How does a small protein grip a surface that mixes exposed hydrophobic side chains, a β-strand's polar backbone and many positive charges? That is the problem posed by this site on the ribonuclease P protein component from Cytophagaceae, here paired with a 64-residue minibinder. Every structure and outcome below is computed, and none is measured.

Target sequence: MDQRLRKTERLKSKKVIDQLFARNGKDILALFSYPLKVNALAGASTALPQVMVSVSKRNFKRAVDRNLLKRRLREAYRLHKEILLTNDQWPASIAIVYVAKDILPFADIEKKMKFMLKQLGKASNSASASITREE

Starting binder, the first running best: NSEEEEKEIKFLIEAIKRAREIKKLLKGNYTGEPLGRYKTKDYVYSFLIEDDGEPLIFRRAKEQ

The predicted pose of the binder on its target:
Amino acid sequence: MDQRLRKTERLKSKKVIDQLFARNGKDILALFSYPLKVNALAGASTALPQVMVSVSKRNFKRAVDRNLLKRRLREAYRLHKEILLTNDQWPASIAIVYVAKDILPFADIEKKMKFMLKQLGKASNSASASITREE
Amino acid sequence: NSEEEEKEIKFLIEAIKRAREIKKLLKGNYTGEPLGRYKTKDYVYSFLIEDDGEPLIFRRAKEQ
């Protein structure tokens, strides 16, 4: 699996970013497991996903800290994106949000990134996923 | 709205803490099936504990 993170894999569309963070968005799959929250456009794609990372200015006032965390998020995704991409299908657009108030070690971020990519793949490929229909 | 997102994050963090406590009561007898669902006006939240004991919360908008 190519582990490079190419420019075409970076989510830059303002429209799509706004959709990913829209309140009450109908087509948004949101997964949470501390310290990560992942928002994805629900759907079935086989093209390389477009991915963005986000770190809160509220939690981290210094740009150097936010940039460090963004680099760690991107590196963890780059190293492990194959976990998602070896499924039959996946979301076309993904936002990965760091929600902890501390700068966590890369190993902790990496472990949770692997977990979240696995769970996102499951959610994108299972008709019996627990987040589907229930009334 | 960043205030609503912050409130949701606090809720999700508390829910994760409760899921870890439920995991201790189950003593490893779960299979990754949902612990339950919580419905609000706009969302359905599904609570899971996966094979490695990591809690996970899925959120989807309700169909209208």
């Amino acid at each position: 699996m190519d582990q490079r993170l190419r420019k075409t894999e970076r989510l830059k569309s303002k429209k799509v970013i706004d959709q990913l963070f829209a309140r009450n968005g109908k087509d948004i799959l949101a997964l949470f497991s501390y310290p990560l929250k992942v928002n994805a456009l629900a759907g079935a794609s086989t093209a390389l996903p477009q991915v963005m990372v986000s770190v809160s200015k509220r939690n981290f006032k210094r740009a150097v800290d936010r940039n460090l965390l963004k680099r760690r998020l991107r590196e963890a995704y780059r190293l492990h994106k194959e976990i998602l991409l070896t499924n039959d299908q996946w979301p076309a657009s993904i936002a990965i949000v760091y929600v902890a108030k501390d700068i966590l070690p890369f190993a902790d971020i990496e472990k949770k990134m692997k977990f979240m990519l696995k769970q996102l793949g499951k959610a994108s490929n299972s008709a019996s996923a627990s987040i589907t229909r229930e009334e | 709205n960043s205030e609503e997102e912050e409130k949701e994050i606090k809720f999700l963090i508390e829910a994760i803490k409760r899921a870890r406590e439920i995991k201790k009561l189950l003593k490893g007898n779960y299979t990754g099936e949902p612990l339950g669902r919580y419905k609000t006006k706009d969302y359905v939240y599904s609570f899971l504990i996966e094979d490695d004991g990591e809690p996970l919360i899925f959120r989807r908008a309700k169909e209208q």

## Trial 1: L12M

Problem: Binder Leu12, in the first helix, rests against target Phe32. Is binding tighter or looser after L12M?

Solution: Neither, really, in the prediction. Methionine meets the same ring and seems to supply an equivalent hydrophobic surface. Leu12 stays.

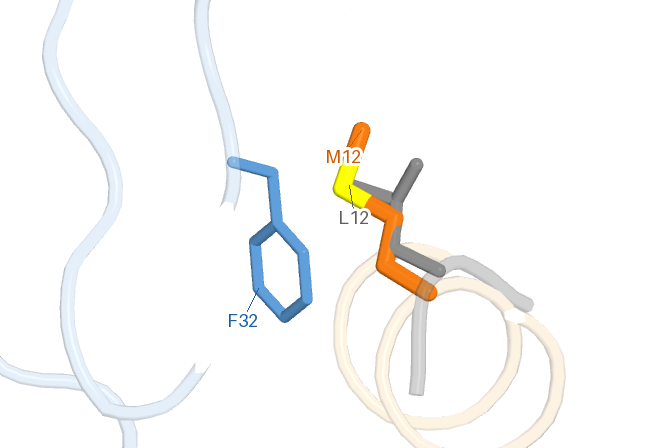
L12M beside target Phe32, with the old side chain gray, the new one orange and the target's residues blue. In every panel, a dashed line is a polar contact in that particular model; the text counts only contacts that most of the models share.

## Trial 2: Y43G+L56P

Problem: Binder Tyr43 touches target Asn24 and hydrogen-bonds to its backbone, while binder Leu56 nestles among target Leu31, Phe115 and Gln119. Does Y43G+L56P favour or disfavour binding?

Solution: It strongly disfavours predicted binding and is dropped. The variant cannot be placed reliably. Both positions lie in strands, which flexible glycine and NH-lacking proline tend to destabilise, so either edit could be responsible.

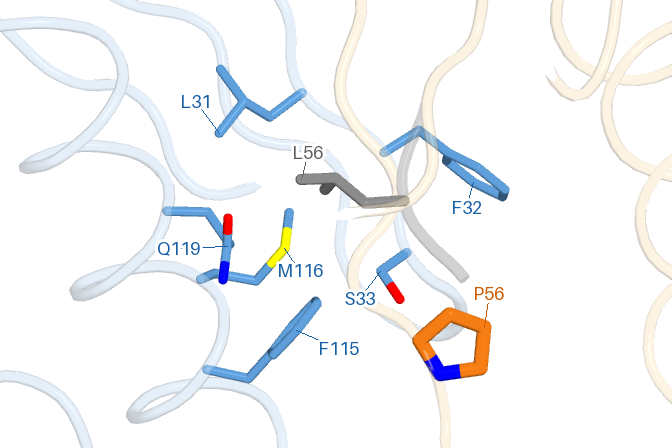
L56P laid onto the earlier design's pose, near target Leu31, Phe115 and Gln119.

## Trial 3: I16H

Problem: Binder Ile16, in the first helix, contacts target Phe32. Is I16H good or bad for binding?

Solution: Good, by a large predicted margin, and it joins the running best. His16 lies against target Phe32, Ser33 and Tyr34, hydrogen-bonding to Ser33 and the Tyr34 backbone. Its ring probably satisfies polar groups that isoleucine cannot. Nearby, binder Leu12 and Ile13 gain contact with target Lys37 and Val99 respectively, while binder Glu8 loses its salt bridge to Lys37.

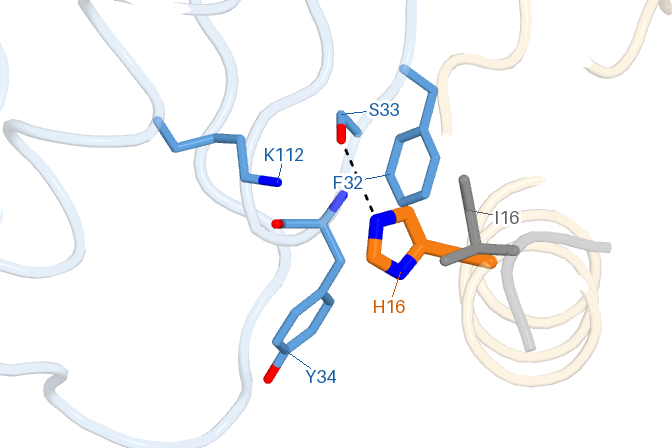
I16H with target Phe32, Ser33, Tyr34 and Lys112.

## Trial 4: I49V+E50P

Problem: In the binder's second strand, Ile49 has no lasting target contact, while Glu50 touches target Phe115 and Gln119 and salt-bridges to Lys122. Were the binder to carry I49V+E50P, how would it fare?

Solution: Likely on par with the running best, which stands. Pro50 keeps the packing without the salt bridge, suggesting that this charge pair contributes little.

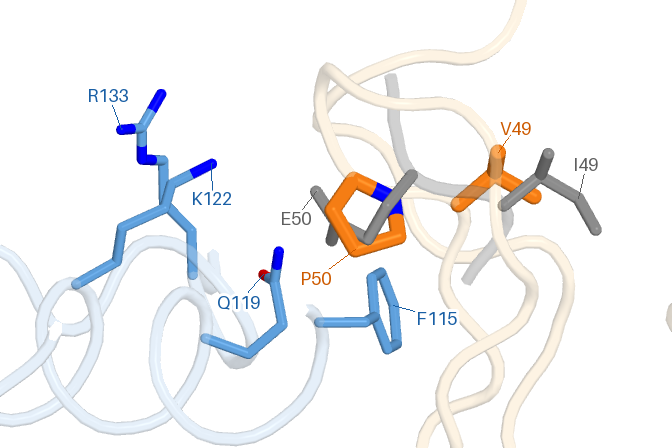
I49V+E50P with target Phe115, Gln119, Lys122 and Arg133.

## Trial 5: D52M

Problem: Binder Asp52, in a loop, only grazes target Phe115. How does D52M look for binding?

Solution: Unremarkable, with predicted binding about unchanged. Met52 finds no stable partner, and binder Leu56 loses contact with target Leu31. The loop position seems peripheral, and Asp52 stays.

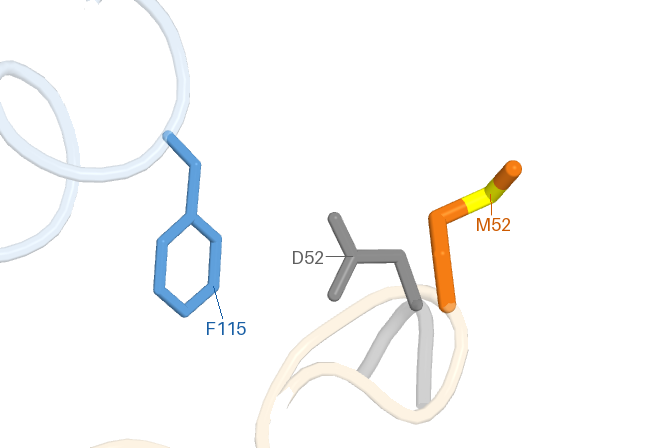
D52M near target Phe115.

## Trial 6: E33R+F58I

Problem: Binder loop residue Glu33 makes no regular target contact, and Phe58, in the third strand, leans on target Leu31. Is E33R+F58I bad news for binding?

Solution: No, good news: predicted binding rises, and both edits carry forward. Ile58 still meets Leu31 and Arg33 remains unengaged, so the contacts do not explain the gain. Isoleucine's preference for strands might help, but neither edit can be credited alone.

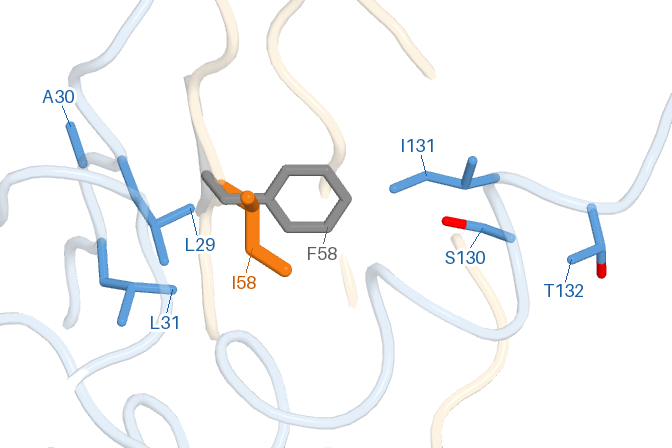
F58I with target Leu29, Ala30, Leu31 and Ile131.

## Trial 7: H16L

Problem: Binder His16 combines packing and hydrogen bonding along target Phe32 to Tyr34. Is binding tighter or looser after H16L?

Solution: Much looser, as modelled, so His16 stays. Leucine touches the same residues without hydrogen bonds. Binder Glu8 regains its salt bridge, but Leu12, Ile13 and Ile58 lose some packing. With both leucine and isoleucine inferior here, histidine's polar bonds are its likely advantage.

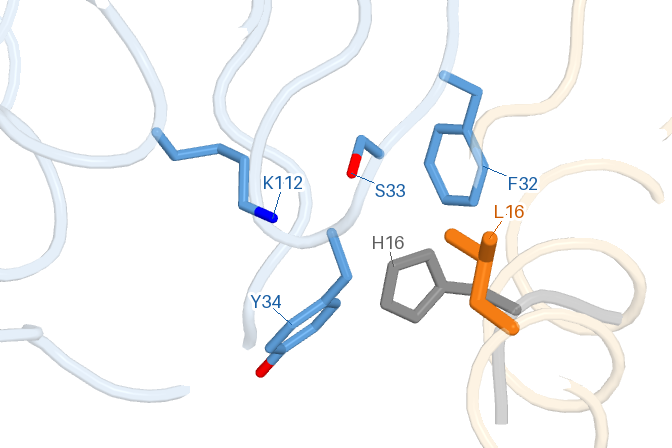
H16L with target Phe32, Ser33, Tyr34 and Lys112.

## Trial 8: A19L

Problem: Binder Ala19, in the first helix, has no consistent target partner. Does A19L favour or disfavour binding?

Solution: It favours predicted binding and enters the running best. Leu19 has no partner either, but binder Glu4 now packs against target Arg23, Arg60 reaches target Leu29, and Glu8 salt-bridges to target Lys37. The effect is probably indirect, perhaps through firmer packing within the binder.

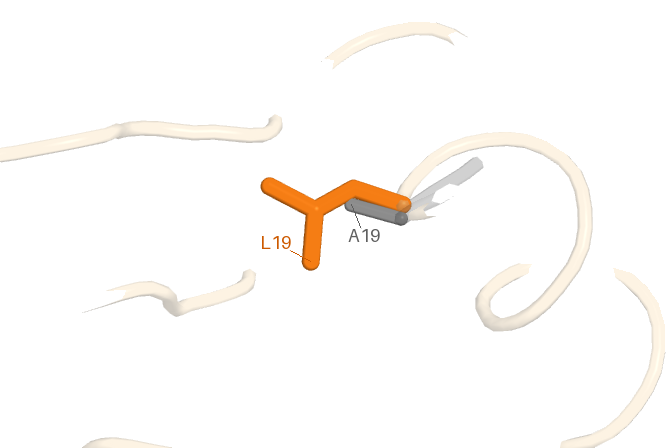
A19L, with no target residue close enough to draw.

## Trial 9: E50Y+A61S

Problem: Binder Glu50 contacts target Phe115, Gln119 and Lys122, and Ala61, in the third strand, touches target Lys26. Is E50Y+A61S good or bad for binding?

Solution: Bad, in the prediction, and neither edit is kept. Tyr50 retains the packing but trades the Lys122 salt bridge for a hydrogen bond to Gln119. Ser61 leaves Lys26 and bonds to the backbone of target Gly25. Since Pro50 managed without the bridge, tyrosine's bulk or the cost of desolvating serine is a likelier cause.

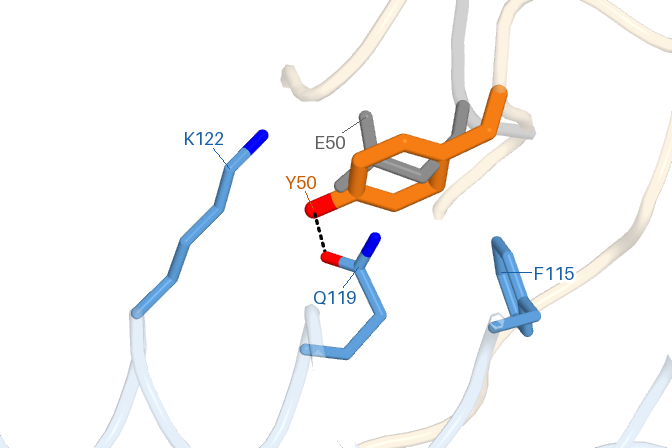
E50Y with target Phe115, Gln119 and Lys122.

## Trial 10: E5Q

Problem: Binder Glu5, early in the first helix, brushes target Phe21. Were the binder to carry E5Q, how would it fare?

Solution: Likely level with the running best. Gln5 makes the same faint contact, so the charge appears unimportant here. Glu5 stays.

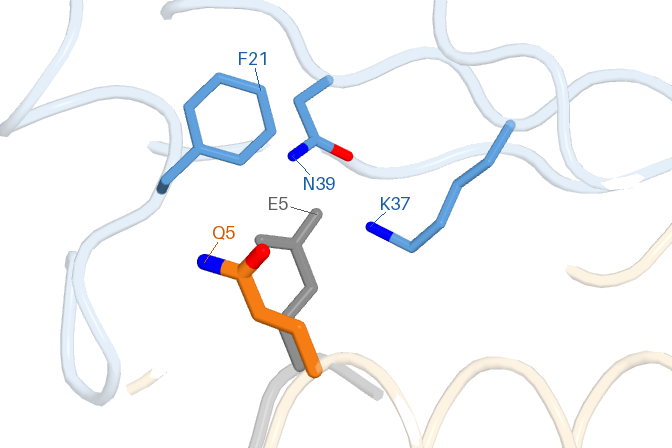
E5Q with target Phe21, Lys37 and Asn39.

## Trial 11: E4A+I57A

Problem: Binder helix residue Glu4 packs and salt-bridges with target Arg23. Ile57, in the binder's third strand, meets target Phe32 through both packing and backbone hydrogen bonding. How does E4A+I57A look for binding?

Solution: Poor; predicted binding deteriorates, and the pair is dropped. Ala4 scarcely reaches Arg23, and Ala57 keeps only the backbone bond. Binder Glu8 loses its salt bridge, although Asp51 gains one with target Lys118. Either shortened side chain could account for the decline.

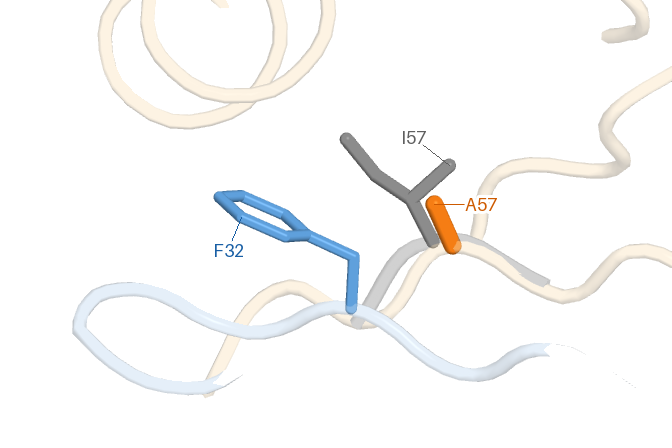
I57A beside target Phe32.

## Trial 12: D42T+P55T

Problem: Binder loop residue Asp42 skims target Arg23 and Asn24, and the backbone of Pro55, in the third strand, hydrogen-bonds to target Ser33. Is D42T+P55T bad news for binding?

Solution: Yes, predicted binding suffers greatly, and the running best stands. No trustworthy bound arrangement emerges. Proline may hold the strand in shape for pairing, or aspartate may support its loop, but this trial cannot separate them.

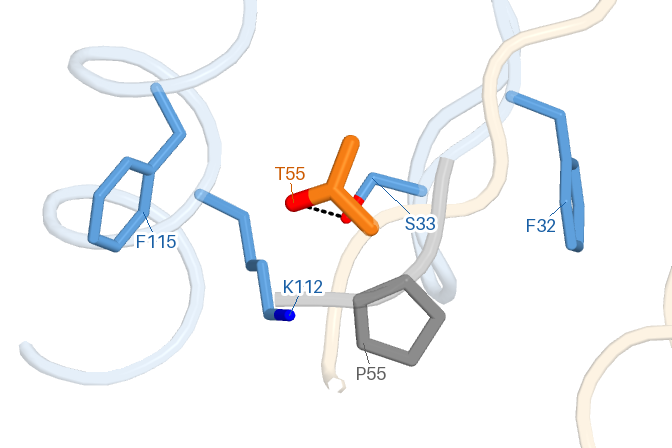
P55T with target Phe32, Ser33, Lys112 and Phe115.

## Trial 13: R60N

Problem: Binder Arg60, in the third strand, lies against target Leu29. Is binding tighter or looser after R60N?

Solution: Neither, as computed. Asn60 holds no lasting contact, which suggests that touching Leu29 is dispensable. Arg60 stays.

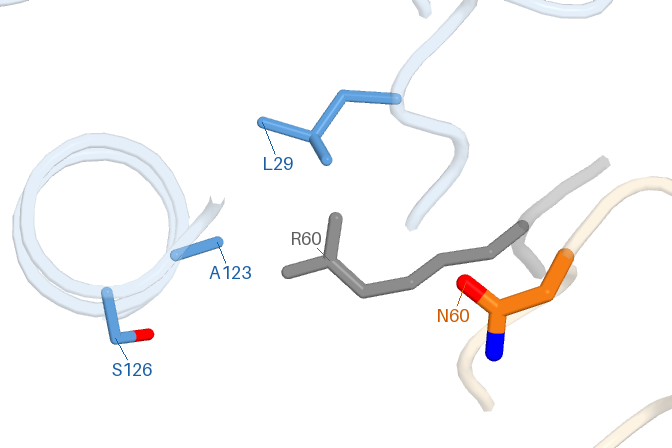
R60N with target Leu29, Ala123 and Ser126.

## Trial 14: K7E+E50D

Problem: Binder helix residue Lys7 has no regular target partner, while Glu50 meets target Phe115, Gln119 and Lys122. Does K7E+E50D favour or disfavour binding?

Solution: It does neither in the prediction and is not kept. Glu7 remains unengaged, while Asp50 preserves the Phe115 contact and Lys122 salt bridge and hydrogen-bonds to Gln119. New bridges from binder Glu5 and Asp52 to target Lys37 and Lys118 bring no net gain, perhaps because water competes for these charges.

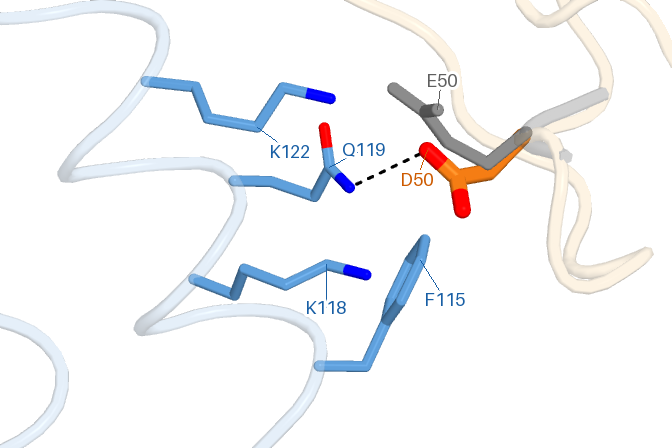
E50D with target Phe115, Lys118, Gln119 and Lys122.

## Trial 15: E4L+E8D

Problem: Binder Glu4 and Glu8, a helical turn apart, salt-bridge to target Arg23 and Lys37 respectively. Is E4L+E8D good or bad for binding?

Solution: Bad, as modelled, so both glutamates stay. Leu4 touches Arg23 without pairing its charge, while Asp8 keeps its bridge and others form elsewhere. As in trial 11, losing Glu4 is a plausible cause, though aspartate's weaker helix preference could also matter.

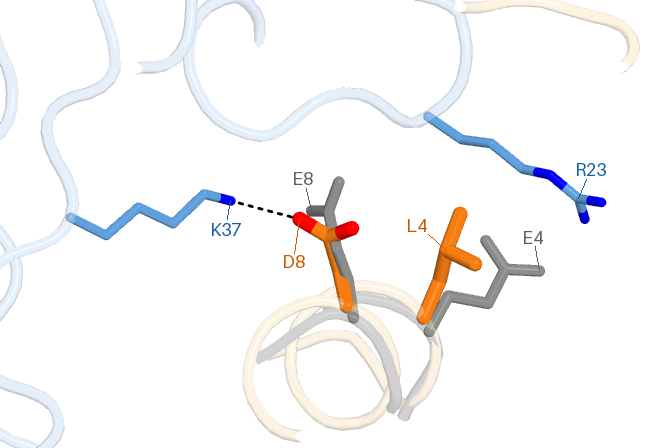
E4L+E8D with target Arg23 and Lys37.

## Trial 16: Q64Y

Problem: Gln64, at the binder's C-terminus, rests on target Lys26. Were the binder to carry Q64Y, how would it fare?

Solution: Likely much like the running best. Tyr64 only brushes Lys26, and a chain end may be too mobile to benefit from a ring. Gln64 stays.

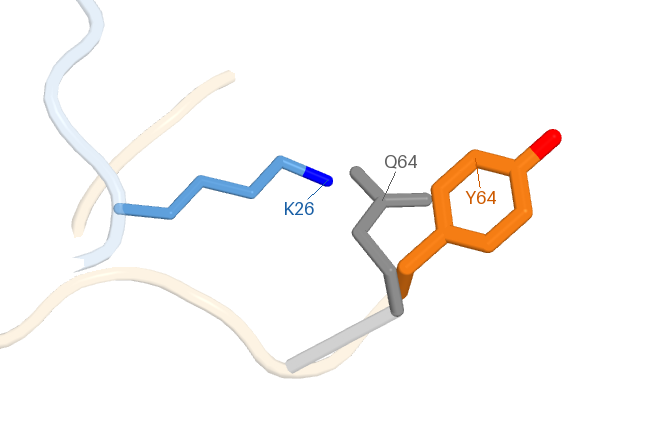
Q64Y near target Lys26.

## Trial 17: I58A+E63K

Problem: Binder Ile58 contacts target Leu31, while binder loop residue Glu63 has no settled partner. How does I58A+E63K look for binding?

Solution: Unremarkable, with predicted binding about the same, and neither edit is kept. Ala58 touches target Ile131 instead, Lys63 reaches target Glu134, and binder Pro34, Leu48 and Arg60 also meet the target's tail. These contacts may offset the lost Leu31 packing and a broken salt bridge from binder Glu8.

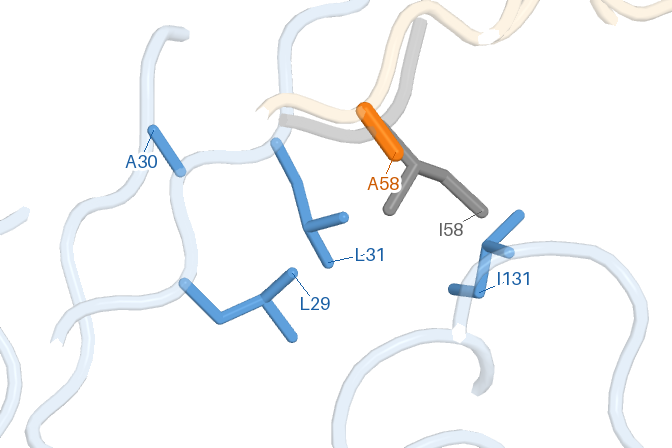
I58A with target Leu29, Ala30, Leu31 and Ile131.

## Trial 18: I57Y

Problem: Binder Ile57 engages target Phe32 with both backbone and side chain. Is I57Y bad news for binding?

Solution: Yes, predicted binding falls sharply, so Ile57 stays. Tyr57 keeps both interactions, but binder His16 loses contact with Phe32. The larger ring probably crowds this shared surface, outweighing contacts gained by binder Asp51 and Leu56.

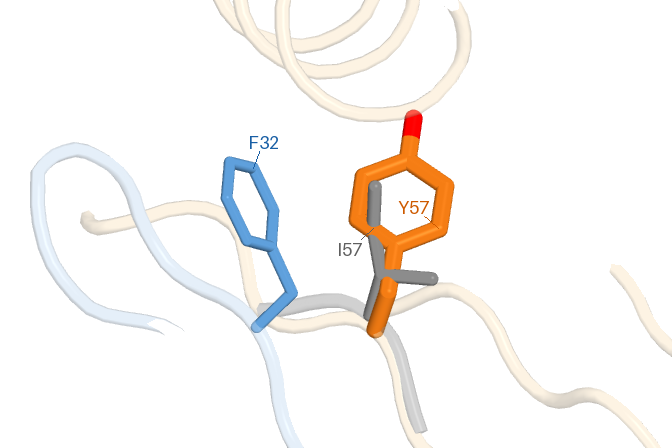
I57Y beside target Phe32.

## What the target wants

The overall best is the design from trial 8. It carries I16H+A19L+E33R+F58I and is predicted to bind far better than the start.

Final sequence: NSEEEEKEIKFLIEAHKRLREIKKLLKGNYTGRPLGRYKTKDYVYSFLIEDDGEPLIIRRAKEQ

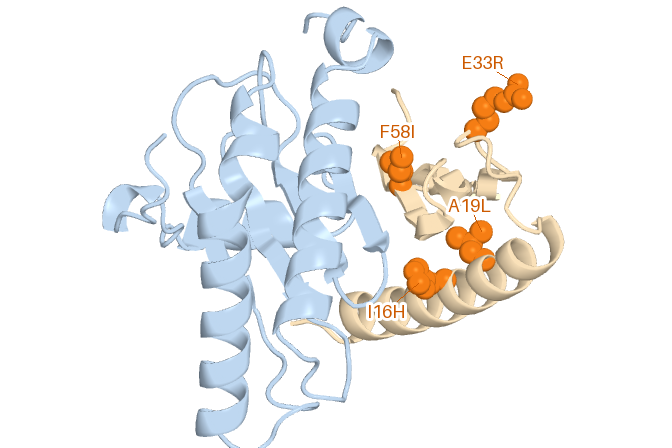
The final complex, with the target pale blue, the binder pale orange and side chains that differ from the start as orange spheres.

The predictions favour a binder whose helix and strand converge on target Phe32. The clearest preference is for histidine at binder position 16, where it packs and also hydrogen-bonds to target Ser33 and Tyr34. Alongside it, the backbones of binder Pro55, Ile57 and Arg59 bond to target Ser33, Phe32 and Ala30. Position 57 appears to need a medium hydrophobic side chain, since tyrosine fares far worse and alanine fares worse within a paired edit.

Around this core, the favoured binder has Leu56 against target Phe115, glutamates at 4 and 8 facing target Arg23 and Lys37, and Leu19 as probable internal support. Arg33 and Ile58 help as a pair. Binder positions 5, 12, 52, 60 and 64 tolerate the replacements tried, and position 50 accepts proline or aspartate in paired edits.

The predictions argue against an aliphatic residue at 16, a large ring at 57, and edits likely to disturb the binder's strands. Extra salt bridges at the rim offer no dependable gain, so the fit around target Phe32 comes first.